The target was a VWFA domain-containing protein, possibly a single domain of it.

Target sequence: MTDPQLSLVAALLDRSGSMQSIADDTRGGFDAFITTERAAEGTTVVTLAQFDDRYELVYSDRPIETVPPLALEPRGMTALYDAVGRFVTEVGAGLAALPEESRPGSVTVVVMTDGHENSSREWTIEAVRALIGRQESEYSWDFVFLGANMDAVEVGAGLGFAPEKSMTYEATAGGVSAAFSSMAGYQERKRTSRSEGRPVTAEGFTSDERRRSSGR

Starting minibinder sequence: MPEEYFVNIPELYLELMGKSPLVLALFRKLHSFQDTVRYYWDELTEEERKEASRIIKRFERFIKRLARKE

Predicted starting complex, target first:
């Protein structure tokens, strides 16, 4: 039995060159999200990775109380499929190293990108979709996709993300802020459902959250 | 980048999912080693590339043998 009081938030953030215009907003939004999650009941650990045409694991299983302000310096191309594949396998392998009772009762993987896939070399979209499907069906991981300048529902579906857990955000200060606020709301609803013994699954992002993040 | 020198990482991981912590830890080391070779590819001679490839593929075989015991 996993630890119902322990949550893992695993965030994979795009830092490709196109992120330059919203880099400050992304840093601020992420930091506000962490502040909100830090105040939540229970114990949270955070794993952060960033990607462009390369992949960097920034920290792993870090107590949320010690998570520093986000450092993110945009550059490079967008190897989305490789980044997702590597992130999910690295997180999975790390959790497998723990006794089951020490593993988080909740694993949420958030992927945030504003770019089109253009430089992956190891992972195909089909392989990513298969991986995500296995992690959801066998281990009940929760996958959330936040996409700027794209139809995130359509793009997320191709990668294996559920439509209700995929959301488009506008690449502006307001859109980015709304995306991170929506992610915090999503997490709070999930915590409430788990504390009442219900599965998190069917609620996803709300209509209001989608409207605020998409730059209406 | 000549993919014949490397192992298929997605295929390998999907085969190894659910195996022991040892098997998964070794997979992570193999992946990291392969990434390093790929990153510095242009700095290697052809003989060094061939040797790196032999090491990578031998490591994959070892991991698969351990996984089959489980």
């Amino acid at each position: 039995m996993t630890d119902p009081q322990l949550s893992l938030v695993a965030a994979l953030l795009d830092r490709s060159g196109s992120m330059q215009s919203i880099a400050d907003d992304t840093r601020g939004g992420f930091d506000a999200f962490i502040t909100t999650e830090r105040a939540a009941e229970g114990t949270t650990v955070v794993t952060l990775a960033q990607f462009d045409d390369r992949y960097e694991l920034v920290y792993s299983d870090r107590p949320i109380e010690t998570v520093p302000p986000l450092a993110l310096e945009p550059r490079g191309m967008t190897a989305l499929y490789d980044a997702v594949g590597r992130f999910v396998t690295e997180v999975g392998a790390g959790l497998a190293a723990l006794p089951e009772e020490s593993r988080p009762g909740s694993v949420t993987v958030v992927v945030m990108t504003d770019g089109h896939e253009n430089s992956s070399r190891e992972w195909t979209i089909e392989a990513v979709r298969a991986l995500i499907g296995r992690q959801e069906s066998e281990y009940s991981w929760d996958f959330v996709f936040l996409g700027a300048n794209m139809d995130a529902v359509e793009v997320g579906a191709g990668l294996g993300f559920a439509p209700e857990k995929s959301m488009t955000y506008e690449a502006t200060a307001g859109g980015v802020s709304a995306a991170f606020s929506s992610m915090a709301g999503y997490q709070e609803r999930k915590r409430t459902s788990r504390s009442e013994g219900r599965p998190v699954t069917a609620e996803g992002f709300t209509s209001d959250e989608r409207r605020r993040s998409s730059g209406r | 980048m000549p993919e014949e020198y490397f192992v298929n990482i997605p295929e390998l991981y999907l085969e190894l999912m659910g195996k022991s912590p040892l098997v998964l830890a070794l997979f992570r080391k193999l992946h990291s080693f392969q990434d390093t070779v790929r990153y510095y590819w242009d700095e290697l001679t052809e003989e060094e590339r061939k040797e790196a490839s032999r090491i990578i593929k031998r490591f994959e075989r070892f991991i698969k043998r351990l996984a089959r015991k489980e």

All structures and outcomes described here were computed rather than measured, and real binding may differ.

## Trial 1: M1P and R28N

Together, M1P and R28N were predicted to strengthen binding greatly, and they became part of the baseline. Binder position 1 had no stable contact with the target before or after. In the binder's second helix, Arg28 had formed a salt bridge with target Glu90 and rested against Ala93, whereas the shorter, neutral Asn28 simply lay against Glu90. Binder Phe27 now reached target Thr89, and binder His31 switched its hydrogen bond from target Glu122 to Trp123. Removing arginine may have let the helix settle differently, though neither mutation was tested alone.

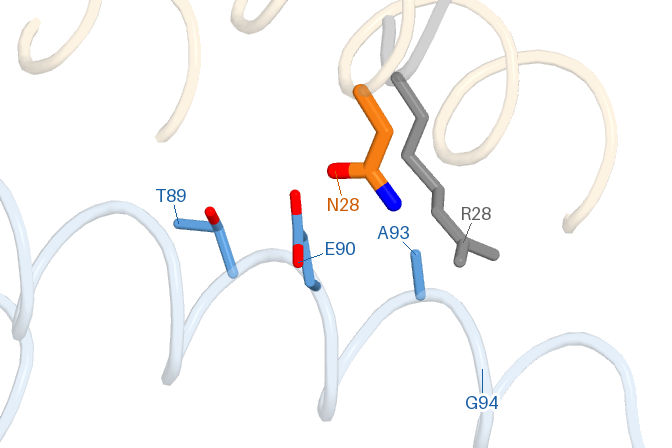
R28N, with the old side chain in gray, the new one in orange, and target Thr89, Glu90, Ala93 and Gly94 in blue. These views use one predicted model apiece and draw its polar contacts as dashes; the text counts only contacts that most of the models share.

## Trial 2: L14K and L24I

With L14K and L24I, predicted affinity fell sharply. In the baseline, Leu14 only grazed target Arg134, and Leu24 sat against target Ala93. The variant could not be placed reliably on the target, so charge repulsion from lysine and a poor fit of the beta-branched isoleucine were only possible explanations.

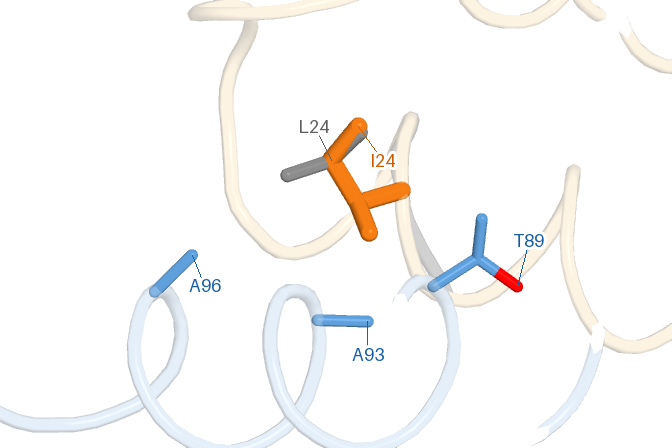
L24I, with the variant laid onto the earlier design's pose, near target Thr89, Ala93 and Ala96.

## Trial 3: L24F and N28S

The pair L24F and N28S ranked far worse than the baseline. Binder Leu24 and Asn28 had touched target Ala93 and Glu90, respectively, but the variant had no trustworthy bound arrangement. Phenylalanine may have crowded the target helix, or serine may have been too short to reach it.

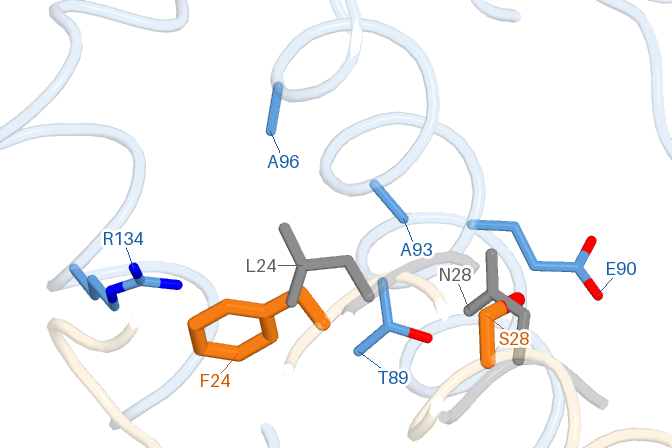
L24F and N28S with target Thr89, Glu90, Ala93, Ala96 and Arg134.

## Trial 4: P10E

Predicted binding was greatly reduced by P10E alone. Pro10, in the binder's first helix, had nestled against target Trp123 and Ala127. With glutamate there, the binder's placement became uncertain. A compact, nonpolar ring probably suited this patch better than a flexible side chain carrying a charge.

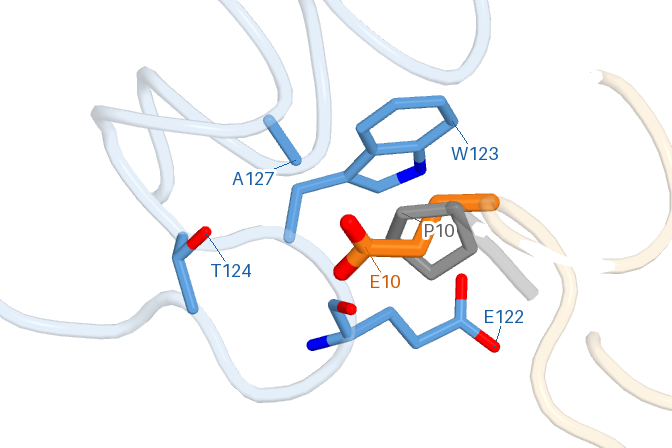
P10E beside target Glu122, Trp123, Thr124 and Ala127.

## Trial 5: Y13Q and H31N

Combining Y13Q with H31N was expected to hurt binding severely. Binder Tyr13 had contacted target Thr89 and Leu131, while binder His31 had lain against target Arg86 and Trp123, hydrogen-bonding to the latter. No reliable complex emerged for the variant. Exchanging two aromatic rings for small amides plausibly removed too much packing surface.

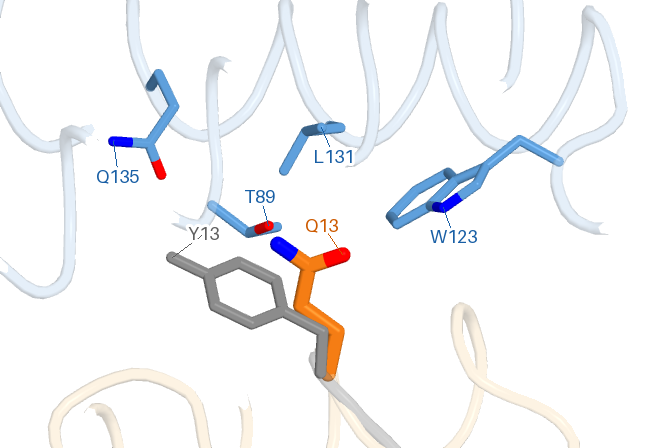
Y13Q, with the variant superimposed on the earlier design's pose, among target Thr89, Trp123, Leu131 and Gln135.

## Trial 6: H31Y

Predicted affinity rose with H31Y, and the mutation was carried forward. Like the histidine, binder Tyr31 leaned on target Arg86 and hydrogen-bonded to Trp123, but its other packing partner changed from Trp123 to Glu122. Binder Ser32 gained a hydrogen bond to target Arg86, and binder Leu14 met target Leu131, although a few other contacts disappeared. The longer aromatic side chain may have spanned this site better while still offering a polar group.

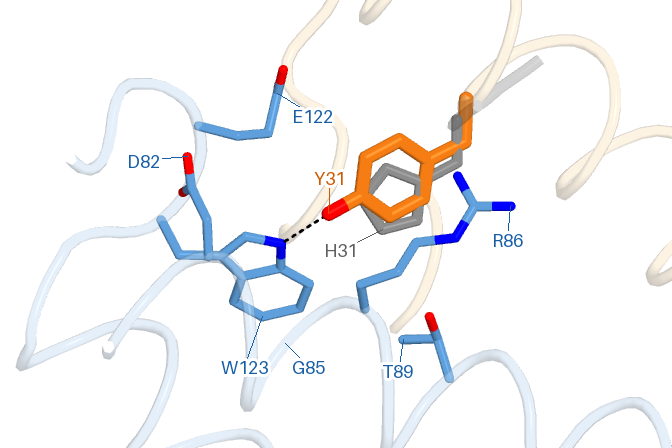
H31Y among target Asp82, Gly85, Arg86, Thr89, Glu122 and Trp123.

## Trial 7: L14V and N28D

L14V with N28D was predicted to weaken binding relative to the new baseline. Binder Leu14 had reached target Leu131 and Arg134, whereas the shorter valine only brushed Arg134. Binder Asn28 had scarcely met target Ala93, and aspartate there put a negative charge close to target Glu90. Lost packing, repulsion or both could have been responsible.

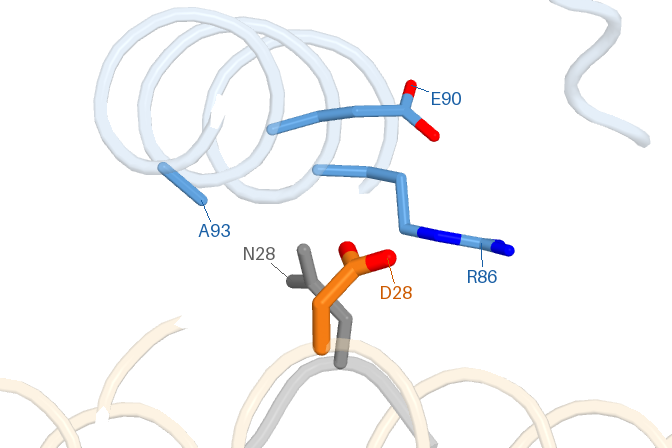
N28D near target Arg86, Glu90 and Ala93.

## Trial 8: L14M

L14M left predicted binding essentially unchanged, so the baseline kept leucine. Methionine preserved the contacts with target Leu131 and Arg134, added Ala130, and made a backbone hydrogen bond to Arg134. A hydrophobic side chain of similar size seemed acceptable, but the additional contacts brought no evident advantage.

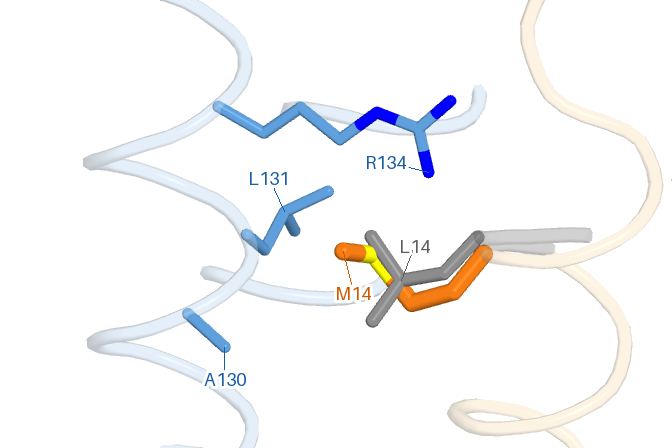
L14M with target Ala130, Leu131 and Arg134.

## Trial 9: Y13N

On its own, Y13N ranked far worse. Binder Tyr13 had packed between target Thr89 and Leu131; asparagine instead hydrogen-bonded to Thr89 and touched Trp123. Nearby, binder Leu14 lost target Leu131, and binder Met17 lost target Tyr139. The large ring probably supported this whole cluster, a role that a new hydrogen bond could not replace.

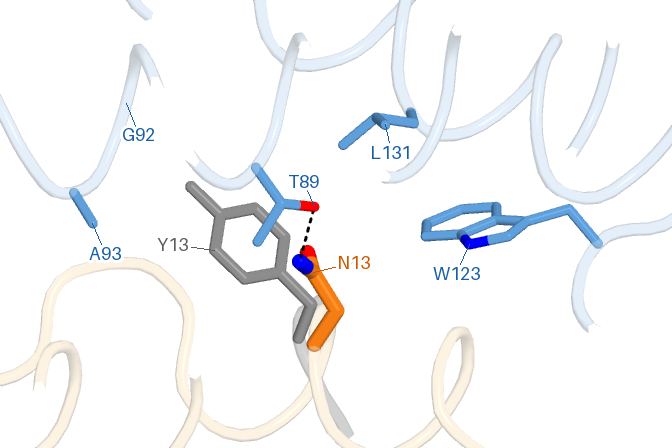
Y13N among target Thr89, Gly92, Ala93, Trp123 and Leu131.

## Trial 10: L14Y and Y39D

When L14Y was paired with Y39D, predicted affinity fell. Binder Tyr14 kept leucine's contact with target Arg134 but not with Leu131. Binder Tyr39 had packed against and hydrogen-bonded to target Arg54; aspartate kept the packing, made a backbone hydrogen bond to it, and added a salt bridge with target Arg121. Losses elsewhere, including the hydrogen bond from binder Ser32 to target Arg86, may have outweighed that bridge.

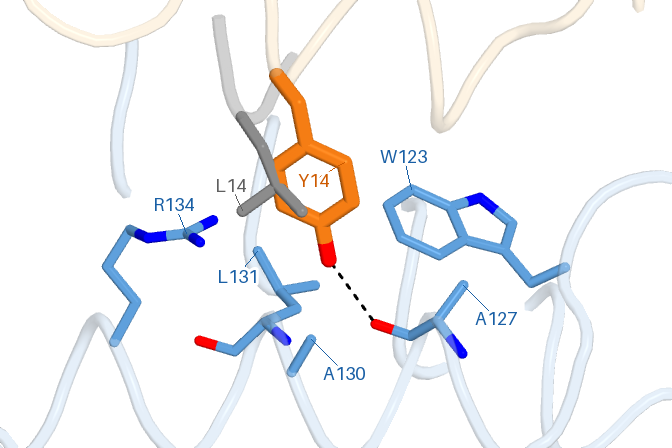
L14Y beside target Trp123, Ala127, Ala130, Leu131 and Arg134.

## Trial 11: L14F and S32D

The design carrying L14F and S32D ranked about level with the baseline and was not adopted. Binder Phe14 retained target Leu131 and exchanged Arg134 for Trp123 and Ala130. At binder position 32, a salt bridge replaced the hydrogen bond to target Arg86. Both mutations may have been neutral, or their effects may have cancelled.

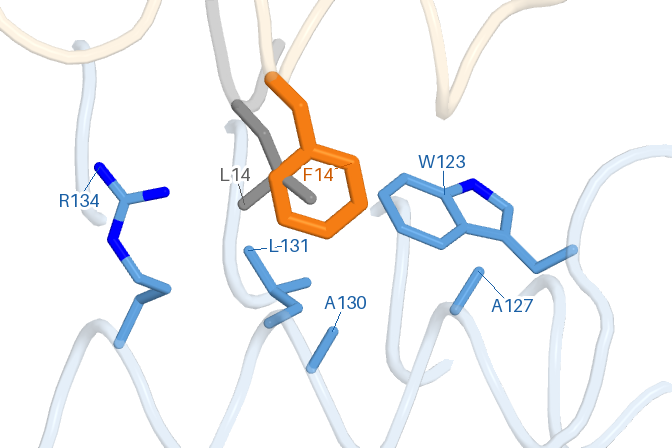
L14F with target Trp123, Ala127, Ala130, Leu131 and Arg134.

## Trial 12: N28M and Y39R

N28M and Y39R improved predicted binding, and both entered the baseline. Where binder Asn28 had hardly reached target Ala93, methionine lay along target Arg86, Thr89, Glu90 and Ala93. Its flexible, nonpolar chain could cover the carbon-rich parts of even charged neighbours. Binder Arg39 still rested on target Arg54, but it lost tyrosine's hydrogen bond and brought positive charge near target Arg54 and Arg121. The contacts made methionine's packing the more plausible explanation, but no variant separated the two mutations.

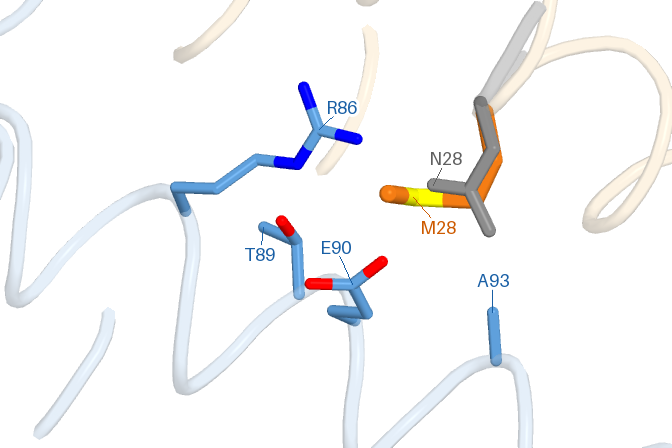
N28M alongside target Arg86, Thr89, Glu90 and Ala93.

## Trial 13: I9F and L14G

I9F together with L14G was predicted to weaken binding greatly. Binder Phe9 contacted target Glu122, as isoleucine had. Binder Gly14, however, gave up leucine's packing against target Leu131 and Arg134 and its backbone hydrogen bond to Arg134, leaving only a glancing contact. Glycine also tends to destabilize helices, which made it the likelier cause, although phenylalanine may have contributed.

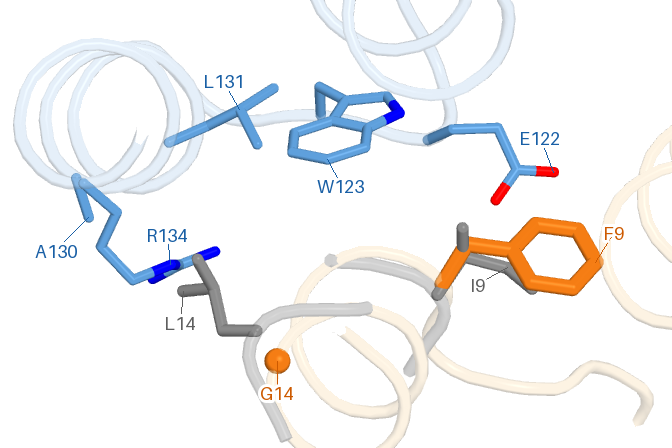
L14G and I9F with target Glu122, Trp123, Ala130, Leu131 and Arg134.

## Trial 14: P21I

P21I was expected to hurt binding. Pro21, in the binder's second helix, had covered target Ala96 and Ala97. Isoleucine reached only Ala97, and binder Leu24 came away from target Ala93. Branching close to the backbone may have kept the two helices from lying flush.

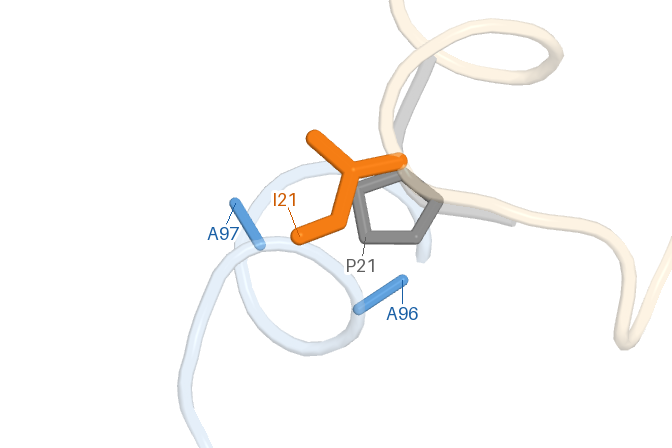
P21I next to target Ala96 and Ala97.

## Trial 15: P21Y

With P21Y, predicted affinity stayed about the same, and the baseline kept proline. Tyrosine maintained the contacts with target Ala96 and Ala97 and extended to Ala93. Proline itself therefore seemed dispensable, perhaps because a flat ring could also cover these small side chains.

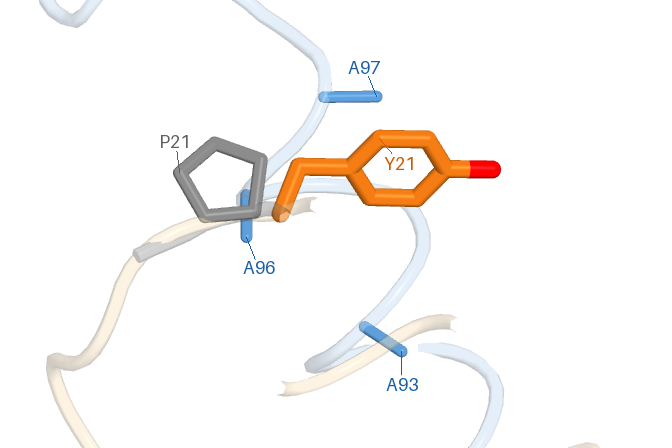
P21Y beside target Ala93, Ala96 and Ala97.

## Trial 16: L24Q and M28R

L24Q plus M28R sharply reduced predicted binding. Binder Gln24 contacted target Ala96 and Ala97 in place of Ala93. Binder Arg28 touched only target Ala93 and Gly94, giving up methionine's broad coverage without restoring the original salt bridge to Glu90. Binder Ser32 also lost its hydrogen bond to target Arg86. Two polar replacements probably fitted this close helix contact poorly, though their separate effects were unknown.

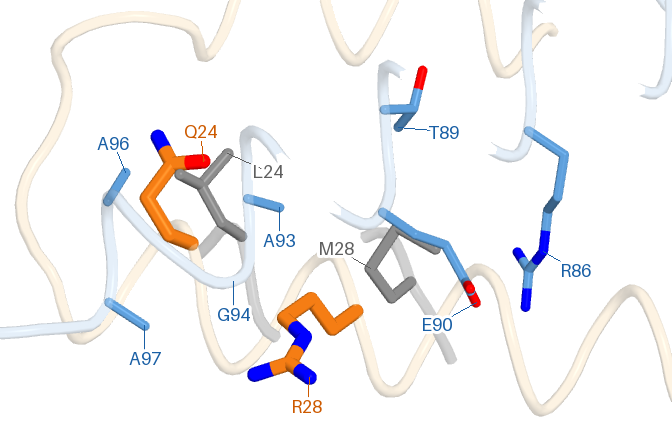
M28R and L24Q with target Arg86, Thr89, Glu90, Ala93, Gly94, Ala96 and Ala97.

## The best design and what the predictions favored

The design from trial 12 was the best overall. It differed from the start by M1P, R28M, H31Y and Y39R, ranked far better, and had a confidently predicted interface.

Final sequence: PPEEYFVNIPELYLELMGKSPLVLALFMKLYSFQDTVRRYWDELTEEERKEASRIIKRFERFIKRLARKE

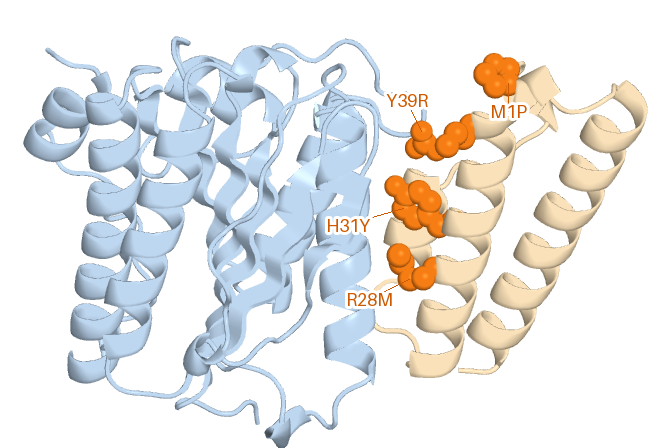
The whole final complex, with the target in pale blue, the binder in pale orange, and side chains that differ from the start as orange spheres.

On the binder's first helix, the predictions favored compact Pro10 against target Trp123 and Ala127, and aromatic Tyr13 against target Thr89 and Leu131. A single polar replacement at either position was very costly. Binder position 14 suited a sizeable hydrophobic side chain, such as leucine or methionine, against target Leu131 and Arg134. Designs with glycine, valine, lysine or tyrosine there ranked worse, although each carried a second mutation.

On the second helix, the predictions favored proline or tyrosine over isoleucine at position 21, and nonpolar Leu24 and Met28 around target Ala93, though the evidence for these last two came from paired mutations. Binder Tyr31, resting on target Arg86 and hydrogen-bonding to Trp123, gave the only predicted improvement traced to a single mutation. Designs that gained salt bridges ranked no better, while like charges near binder position 39 were tolerated. Overall, the predictions favored close nonpolar and aromatic packing along the target's helices, and argued against giving it up for an extra polar contact.